Researcher: The target is an HNH endonuclease 5 domain-containing protein from Actinomycetes: MPKRPCLICGVLSNDSRCPAHQRRRSTMERSRRAQAVAAHRAQHGNWCPGWQRDAHAADDLTADHVTPVAAGGSESGPLQCLCRSCNSRKRDSIERG

The starting antibody Fv, numbered sequentially along each chain, is: VH: EVKLLESGGGLVQPGGSLKLSCAASGFTFSDYYMNWVRQAPGKGLEWIGEISRSGGTINYTPSLKDKFIISRDNAKNTLYLQMIKVRSEDTALYYCVRRKEEFSPPDSWGQGTLVTVSA VL: QAVVTQESALTTSPGETVTLTCRSSTGAVTEFSYLNWVQEKPDHLFTGLIGGVSNRLPGVPARFSGSLIGDKAALTITGAQTEDEAIYFCALIVNRLEVFGGGTKLTVL

The predicted pose of the binder on its target:
């Protein structure tokens, strides 16, 4: 692809963000997800709300967008905490639809 | 179209029992969490409890868990609320409420059924 | 035990911007809080407006928006209309329990 100005600083790059702003974005995303899991645990414990199954105890909680970015959701949109398997079930249901 | 229709309300004496129903149509009932919410005269909303899709998990407002039993029959597309030893403060409109997932926003409400507890 | 606090009543006029707030006794409302805004119109007609802090539900007019103001959730109606006269509840889910606020009666004159 032709190089384009970074959305943040205008430096020409191979992506919509230059490498420095891409690294900053990735760090911010990891921190936000960690905060989401911590907040969920503080409020609800090691509990998965479930995806197309009943809620259940789980200790492998991960945070992901309520509406995936690939499906048109905002990167800054709300996060939800689900266990790994329920996040996988959610991804599968979205790919089918 | 999604429809939730509560029934079984009416006049009941203190200490009596009453079982409310909510008939669901227009969606796959067993795919949804179901909730009961009530509104006493001159007061706001009070969440009573939630039952999971299968009925395997039921959560209640702690002060109400000894007074109410939530159940569902997925073959009949019906949600139930059994009220035990009712008191005057249980006078309220009782609403059937649907959620796709635990913690998701409610997306459908019934019109409510009135329970009046009066000697 | 969570207590959710809202203004009891607010008055606005058609075309004005009005903001309703929702506070939790258990701590600050954050972007990670499980929170809902619900509208009650006459004859007990309930409609969901906002899921989470800011996610407008399908079919809800764009004049309704959700946000955070400090440690509180806020529902803002930009350009209020006479049909927006209603009672507005916020609800918070903590420890798998849902707690409603007392509701805000919005009068549009």
């Amino acid at each position: 692809m032709p190089k384009r100005p970074c959305l943040i600083c205008g430096v020409l790059s191979n992506d919509s963000r230059c490498p420095a702003h891409q690294r900053r974005r990735s760090t911010m995303e990891r921190s936000r997800r960690a905060q989401a899991v911590a907040a969920h645990r503080a409020q609800h414990g090691n509990w998965c709300p479930g995806w197309q199954r009943d809620a259940h105890a789980a200790d492998d909680l991960t945070a992901d967008h309520v509406t995936p970015v690939a499906a048109g959701g905002s990167e800054s949109g709300p996060l939800q905490c689900l266990c790994r398997s329920c996040n996988s079930r959610k991804r599968d249901s979205i790919e089918r639809g | 179209e999604v429809k939730l229709l509560e029934s079984g309300g009416g006049l009941v004496q203190p200490g009596g029992s009453l079982k409310l129903s909510c008939a669901a149509s227009g969606f796959t009932f067993s795919d949804y969490y179901m909730n009961w919410v009530r509104q006493a005269p001159g007061k706001g909303l009070e969440w009573i409890g939630e039952i999971s899709r299968s009925g395997g998990t039921i959560n209640y407002t702690p002060s109400l868990k000894d007074k109410f039993i939530i159940s569902r029959d997925n073959a009949k597309n019906t949600l139930y609320l059994q009220m035990i030893k009712v008191r005057s403060e249980d006078t309220a409109l009782y609403y059937c409420v649907r959620r796709k997932e635990e913690f998701s926003p409610p997306d459908s409400w019934g019109q409510g059924t009135l329970v009046t507890v009066s000697a | 035990q969570a207590v959710v606090t809202q203004e009891s009543a607010l008055t606005t006029s058609p075309g004005e911007t009005v903001t309703l707030t929702c506070r939790s006794s258990t701590g600050a409302v954050t972007e990670f809080s499980y929170l809902n805004w619900v509208q009650e119109k006459p004859d007990h007609l309930f409609t969901g407006l906002i899921g989470g802090v800011s996610n407008r539900l399908p079919g809800v007019p764009a004049r309704f928006s959700g946000s955070l103001i400090g440690d509180k959730a806020a529902l803002t109606i930009t350009g209020a209309q006479t049909e927006d006269e209603a009672i507005y509840f916020c609800a918070l889910i903590v420890n798998r329990l849902e707690v409603f606020g007392g509701g805000t009666k919005l009068t549009v004159l």

Modeller: Every structure and outcome here comes from a structural model, so these are plausible predictions that no measurement has verified.

Researcher: VH Ser54 hydrogen-bonds to target Asp54. Does changing serine 54 to glycine strengthen binding?

Modeller: No, predicted binding gets weaker, and no reliable pose emerges. At this stage the interface may depend on the serine hydroxyl.

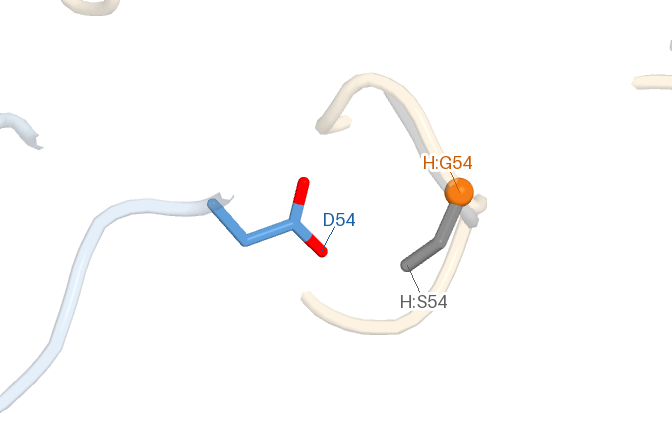
VH serine 54 to glycine, overlaid on the starting pose near target Asp54, with the old side chain gray, the new residue orange and the target blue. In every panel, a dashed line is a polar contact in that particular model; some don't hold up in repeat predictions, and the text doesn't count them.

Researcher: VH Glu101 packs on target Trp51 and hydrogen-bonds to the Gln52 backbone, while VL Ile93 grazes target Gln43 and His44. Is a mutant with VH glutamate 101 to leucine and VL isoleucine 93 to leucine a better binder?

Modeller: No, it is predicted to be poorer, with an uncertain placement. Leucine cannot make the glutamate's hydrogen bond, but either change could be responsible.

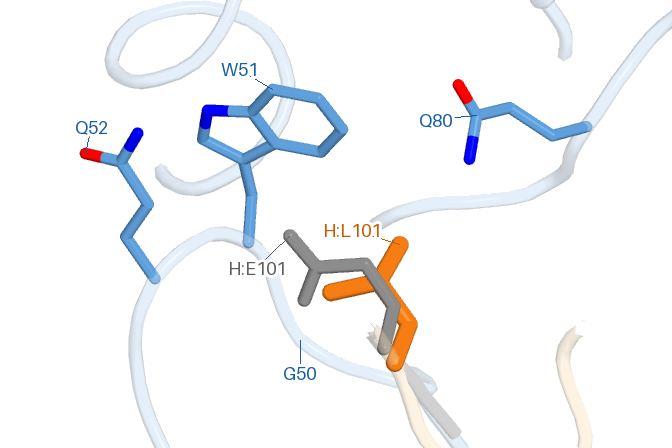
VH glutamate 101 to leucine, overlaid on the starting pose beside target Trp51 and Gln52.

Researcher: VH Arg53 contacts target Gln52, Arg53 and Asp54, and VL Phe32 rests on target Arg32, Gln35, Ala36 and Ala39. Would you expect VH arginine 53 to alanine, with VL phenylalanine 32 to aspartate, to destabilise the complex?

Modeller: Yes, it is likely destabilised, and its pose is unclear. Both changes remove packing surface, and aspartate probably suits the helix's alanines poorly, though their effects cannot be separated.

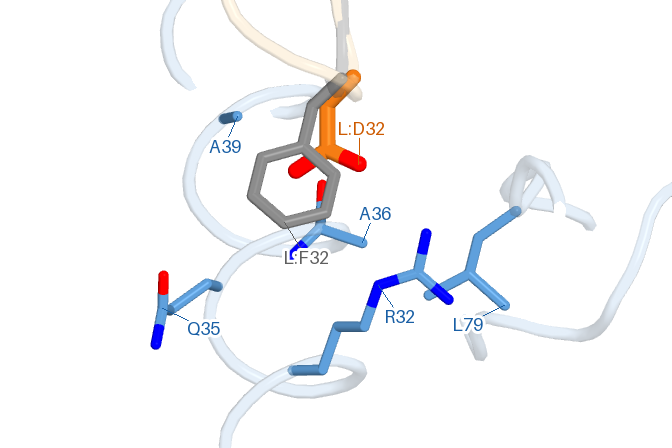
VL phenylalanine 32 to aspartate, overlaid on the starting pose by target Arg32, Gln35, Ala36 and Ala39.

Researcher: VL Arg96 packs on target Trp47, and its backbone hydrogen-bonds to target His44. Does arginine 96 to glutamate strengthen binding?

Modeller: No, modelled binding weakens, without a dependable pose. A long, positive side chain probably suits the tryptophan ring better than a carboxylate does.

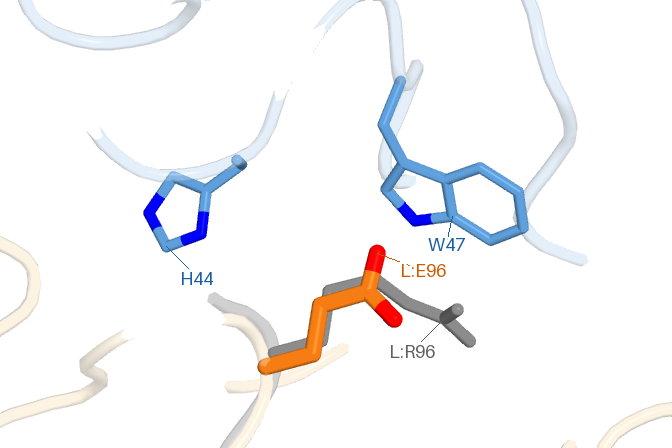
VL arginine 96 to glutamate, overlaid on the starting pose near target His44 and Trp47.

Researcher: VH Glu102 hydrogen-bonds to target Trp47 and lies against Pro49 and Ala55. Does glutamate 102 to aspartate make a better binder?

Modeller: No, a poorer one is predicted, and the model cannot place it with confidence. Aspartate keeps the charge but may be too short to reach the tryptophan.

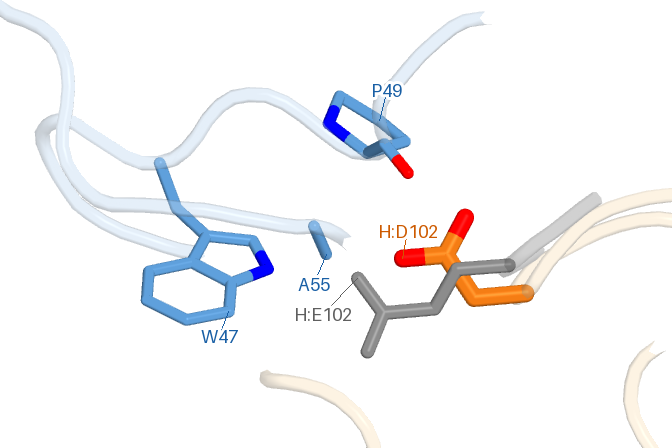
VH glutamate 102 to aspartate, overlaid on the starting pose by target Trp47, Pro49 and Ala55.

Researcher: VL Gly52 has no steady contact with the target. Would glycine 52 to tyrosine destabilise the complex?

Modeller: No, the complex is likely stabilised, and this mutant becomes the current lead. The tyrosine packs on target Val66 and Pro78. Covering that nonpolar patch apparently outweighs losing the backbone hydrogen bond from VL Arg96 to target His44.

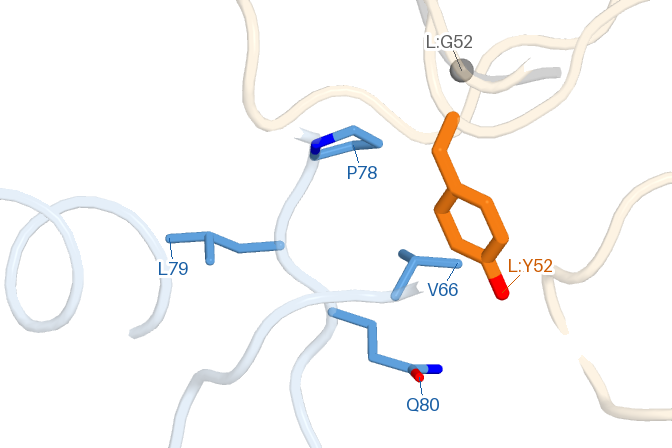
VL glycine 52 to tyrosine, with target Val66, Pro78, Leu79 and Gln80.

Researcher: VH Arg53 and Glu101 both contact the target loop around Gln52. Does arginine 53 to glutamine, together with glutamate 101 to threonine, strengthen binding?

Modeller: Yes, predicted binding strengthens, and both changes enter the current lead. VH Gln53 keeps the hydrogen bonds to target Arg53 and Asp54, while VH Thr101 packs on target Pro49, Gly50 and Trp51. VH Asp31 now touches target Gln52, VL Tyr52 reaches target Gln80, and VH Tyr33 trades its hydrogen bond to target Ala55 for packing. Smaller, neutral residues may fit this loop more closely, but this mutant cannot apportion the credit.

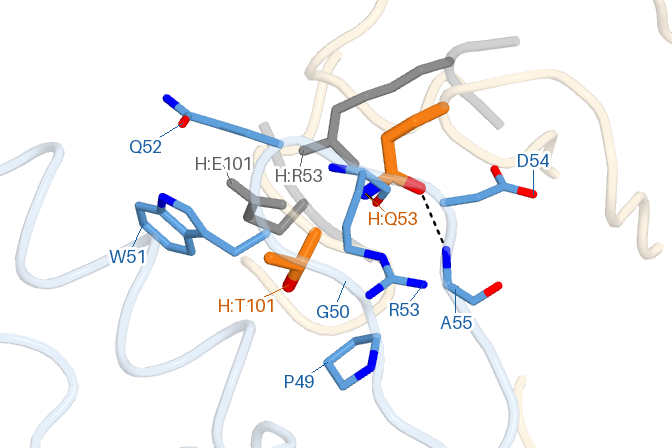
VH arginine 53 to glutamine and glutamate 101 to threonine, with the target loop from Pro49 to Ala55.

Researcher: VH Lys100 packs on target Trp51. Is the lysine 100 to glutamate version a better binder than the current lead?

Modeller: No, they are predicted to be on par, so lysine stays. Glutamate packs on the same ring, and VL Asn55 picks up target Val66. The contact at VH 100 probably relies on the side chain's carbons more than its charge.

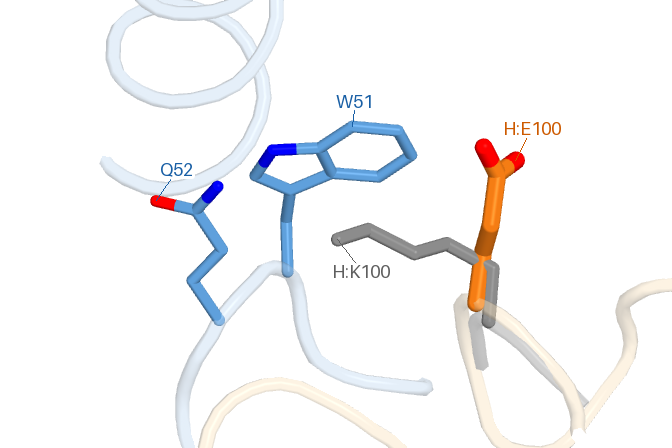
VH lysine 100 to glutamate, with target Trp51 and Gln52.

Researcher: VL Asn95 only brushes target Gln43 and His44. Would asparagine 95 to glutamine destabilise the complex?

Modeller: No, stability likely stays the same, and the change is not kept. Glutamine touches those residues just as lightly, so its extra length seems to add nothing.

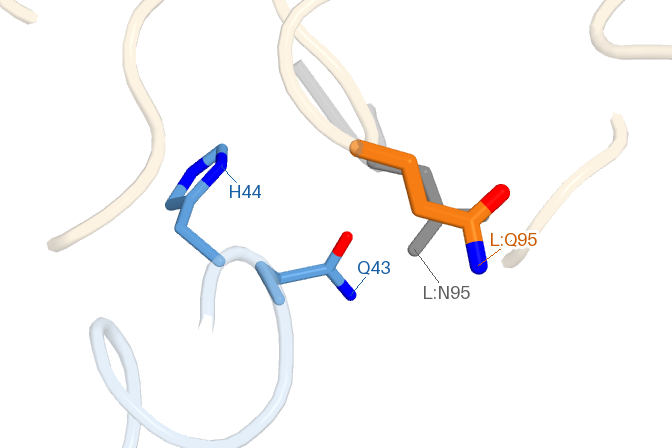
VL asparagine 95 to glutamine, with target Gln43 and His44.

Researcher: VL Ser54 makes glancing contact with target Pro78. Does serine 54 to aspartate strengthen binding?

Modeller: No, predicted binding gets much weaker. The local contact stays faint, but VL Tyr52 loses target Gln80, and VL Phe32 loses target Arg32 and Gln35 while gaining a backbone hydrogen bond to His44. A charge beside the nonpolar patch may shift VL, though the local contact alone does not explain so large a drop.

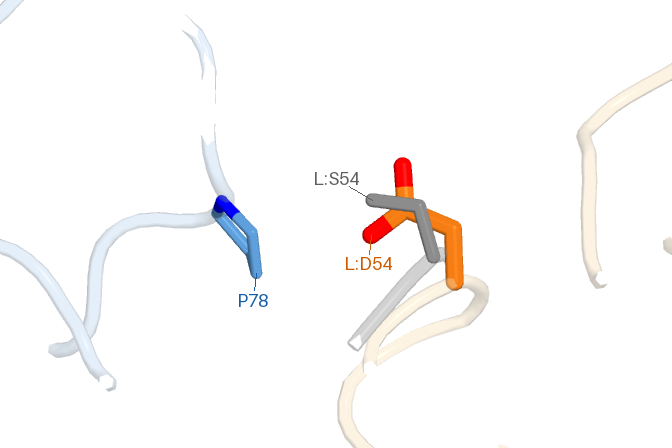
VL serine 54 to aspartate, with target Pro78.

Researcher: In the current lead, VH Ser54 hydrogen-bonds to target Asp54 through both side chain and backbone. Does serine 54 to glycine make a better binder in this setting?

Modeller: Yes, it is predicted to be better and becomes the current lead. Glycine keeps the backbone bond, and the VH Gly56 backbone also engages target Asp54. VH Gln53 bonds to the target Pro49 backbone and VH Thr57 packs on target Trp47, although VH Thr101 loses target Gly50 and VH Glu102 loses target Pro49. Glycine may let the loop settle closer. Since the same change hurt the starting design, its benefit seems to depend on the changes adopted since.

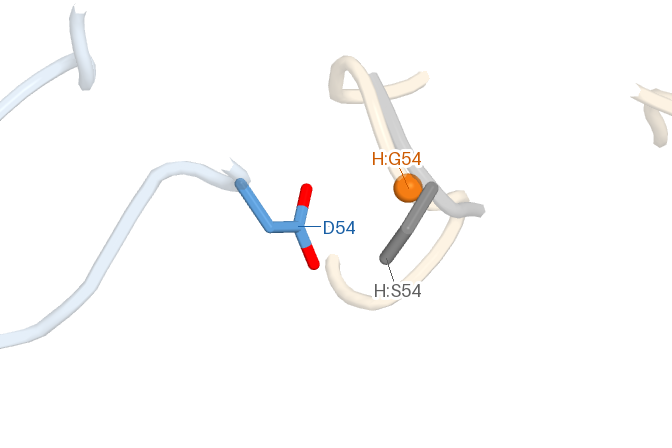
VH serine 54 to glycine, with target Asp54.

Researcher: VH Lys100 still rests on target Trp51. Would lysine 100 to glutamate destabilise this complex?

Modeller: No, stability is likely unchanged, and lysine remains. The tryptophan packing persists and VL Asn55 again gains target Val66, which supports the idea that charge matters little here.

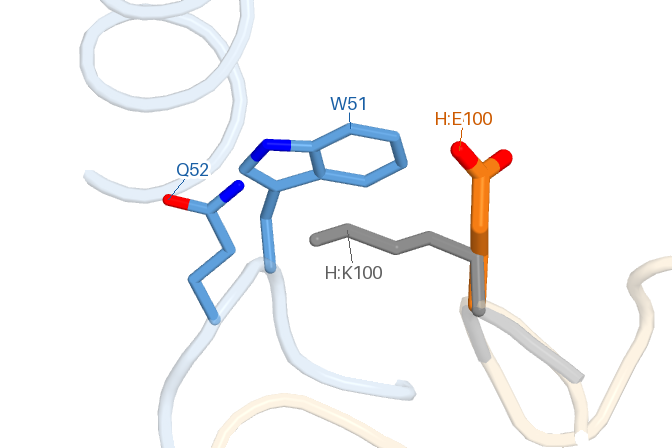
VH lysine 100 to glutamate, beside target Trp51 and Gln52.

Researcher: VH Thr101 packs on target Pro49 and Trp51. Does threonine 101 to tryptophan strengthen binding?

Modeller: No, modelled binding is far weaker. Tryptophan keeps those contacts and even reaches target Gln80, so lost contacts are not the explanation. Its bulk may strain a space that threonine fits comfortably.

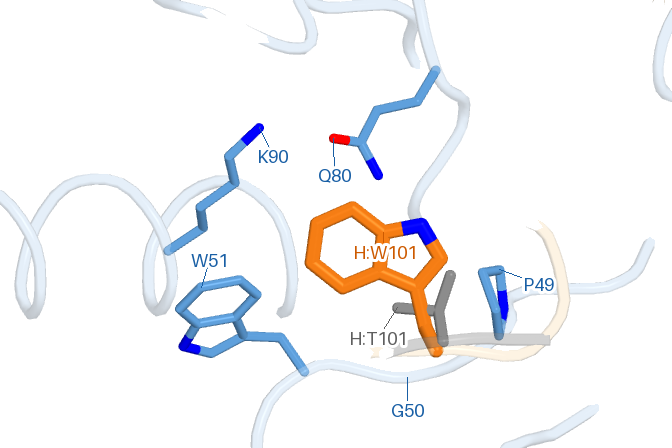
VH threonine 101 to tryptophan, with target Pro49, Gly50, Trp51, Gln80 and Lys90.

Researcher: VH Tyr33 lies against target Ala55. Does tyrosine 33 to leucine make a better binder?

Modeller: No, the prediction puts them level, and tyrosine stays. Leucine has no steady target contact, and VH Gln53 loses its bonds to the target Pro49 and Ala55 backbones and its packing on Asp54. VL Asn55 gains target Val66, but the contacts do not really explain why the losses cost so little.

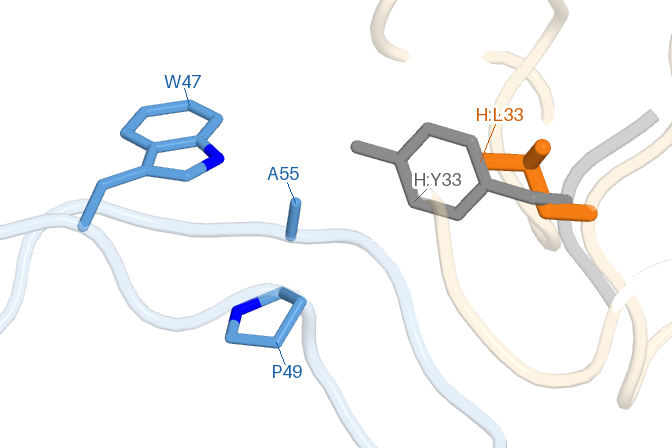
VH tyrosine 33 to leucine, with target Trp47, Pro49 and Ala55.

Researcher: VH Gln53 hydrogen-bonds to the backbone of target Pro49, Gly50, Arg53 and Ala55, and VH Lys100 packs on target Trp51. Would glutamine 53 to arginine, with lysine 100 to glutamate, destabilise the complex?

Modeller: Yes, it is likely destabilised. Of those backbone bonds, arginine keeps only the one to target Arg53. VH Asp31 loses target Gln52, and VH Tyr33 swaps packing on target Ala55 for a bond to the Pro49 backbone. VH Glu100 keeps the tryptophan contact and is neutral alone, which points to the arginine. Glutamine's amide, both donor and acceptor, probably matches this backbone better.

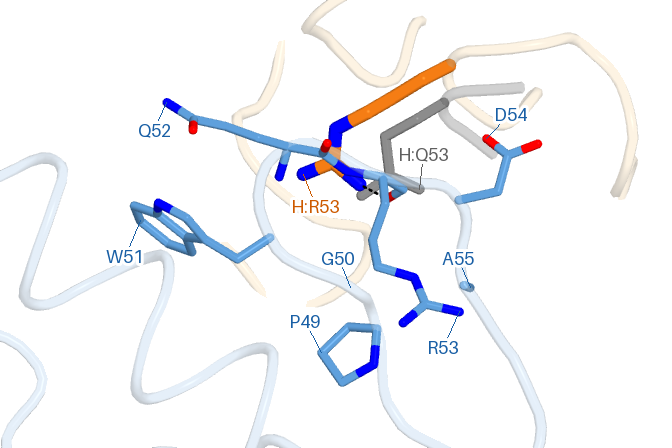
VH glutamine 53 to arginine, with the target loop from Pro49 to Ala55.

Researcher: VL Tyr34 hydrogen-bonds to target His40 and packs on both His40 and His44. Does tyrosine 34 to lysine strengthen binding?

Modeller: No, predicted binding is much weaker, and no trustworthy pose remains. A flexible, charged chain probably cannot replace a ring and hydroxyl against these histidines.

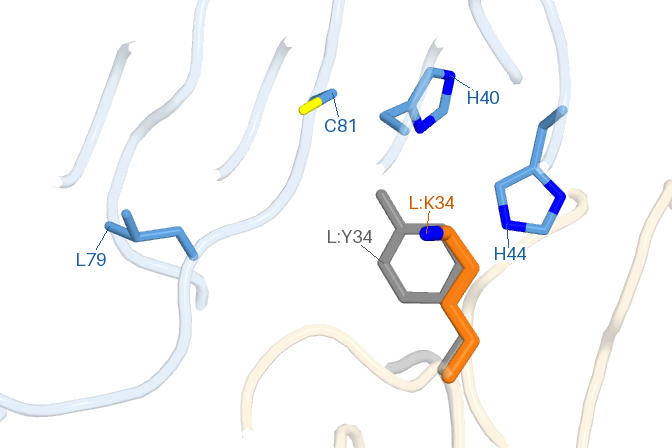
VL tyrosine 34 to lysine, overlaid on the current lead's pose near target His40 and His44.

Researcher: VH Glu102 hydrogen-bonds to target Trp47. Does glutamate 102 to glutamine make a better binder?

Modeller: No, they are expected to bind about equally, so glutamate stays. Glutamine keeps the bond, and VL Arg96 regains its backbone bond to target His44. Together with the aspartate result, this suggests reach matters more than charge.

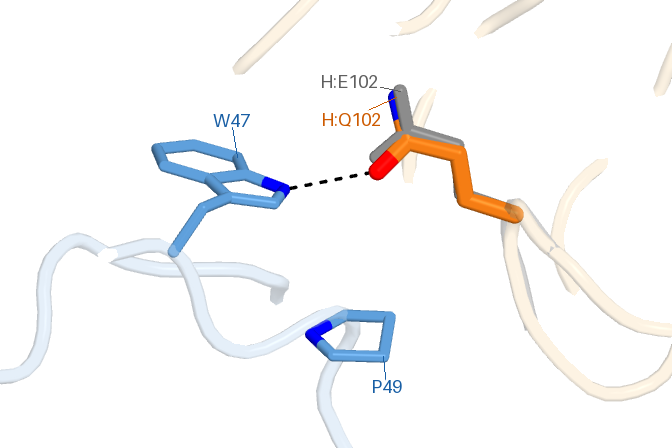
VH glutamate 102 to glutamine, with target Trp47 and Pro49.

Researcher: VH Phe103 packs among target His40, His44, Trp47 and Pro49. Would phenylalanine 103 to tyrosine destabilise the complex?

Modeller: No, stability likely stays about the same, and phenylalanine is retained. Tyrosine loses target Trp47 but keeps the rest. The ring probably does the work, with no evident partner for the hydroxyl.

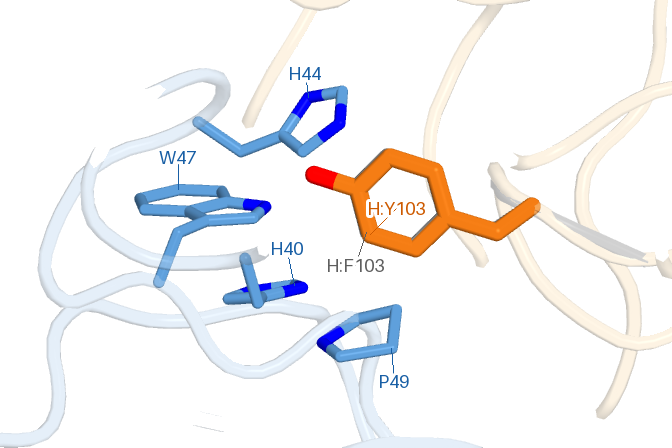
VH phenylalanine 103 to tyrosine, with target His40, His44, Trp47 and Pro49.

Researcher: Which design is best overall?

Modeller: The one carrying VL Tyr52 with VH Gln53, Gly54 and Thr101. It has a confidently modelled interface and is predicted to bind far better than the start: VH: EVKLLESGGGLVQPGGSLKLSCAASGFTFSDYYMNWVRQAPGKGLEWIGEISQGGGTINYTPSLKDKFIISRDNAKNTLYLQMIKVRSEDTALYYCVRRKTEFSPPDSWGQGTLVTVSA VL: QAVVTQESALTTSPGETVTLTCRSSTGAVTEFSYLNWVQEKPDHLFTGLIGYVSNRLPGVPARFSGSLIGDKAALTITGAQTEDEAIYFCALIVNRLEVFGGGTKLTVL

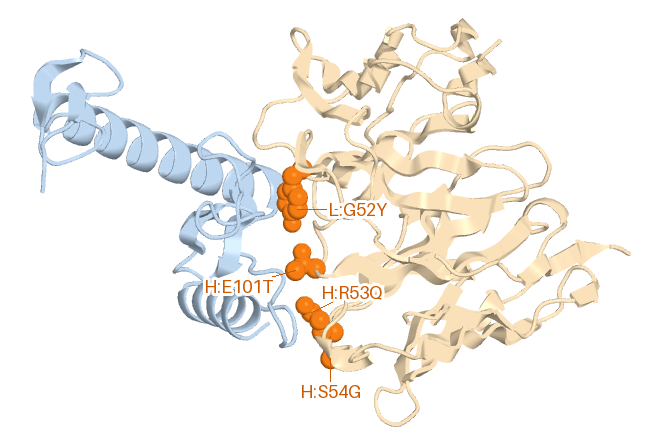
The whole final complex, with the target pale blue, the binder pale orange and side chains that differ from the start as orange spheres.

Researcher: What does this target want from a binder?

Modeller: The predictions favor aromatic rings on its helix and nonpolar patch: VL Phe32 against target Ala36 and Ala39, VL Tyr34 and VH Phe103 against target His40 and His44, and VL Tyr52 over target Val66 and Pro78. VL Glu31 adds a salt bridge to target Arg32.

Along the target loop from Trp47 to Ala55, they favor a close, polar fit: glutamine at VH 53 for the backbone, a compact threonine at VH 101, and glutamate or glutamine at VH 102 to reach target Trp47. Glycine at VH 54 helps only with the other adopted changes in place. VH 33, VH 100 and VL 95 tolerate the substitutions tried.

They argue against tryptophan at VH 101, a shorter side chain at VH 102, lysine at VL 34, and acidic residues at VL 54 or VL 96.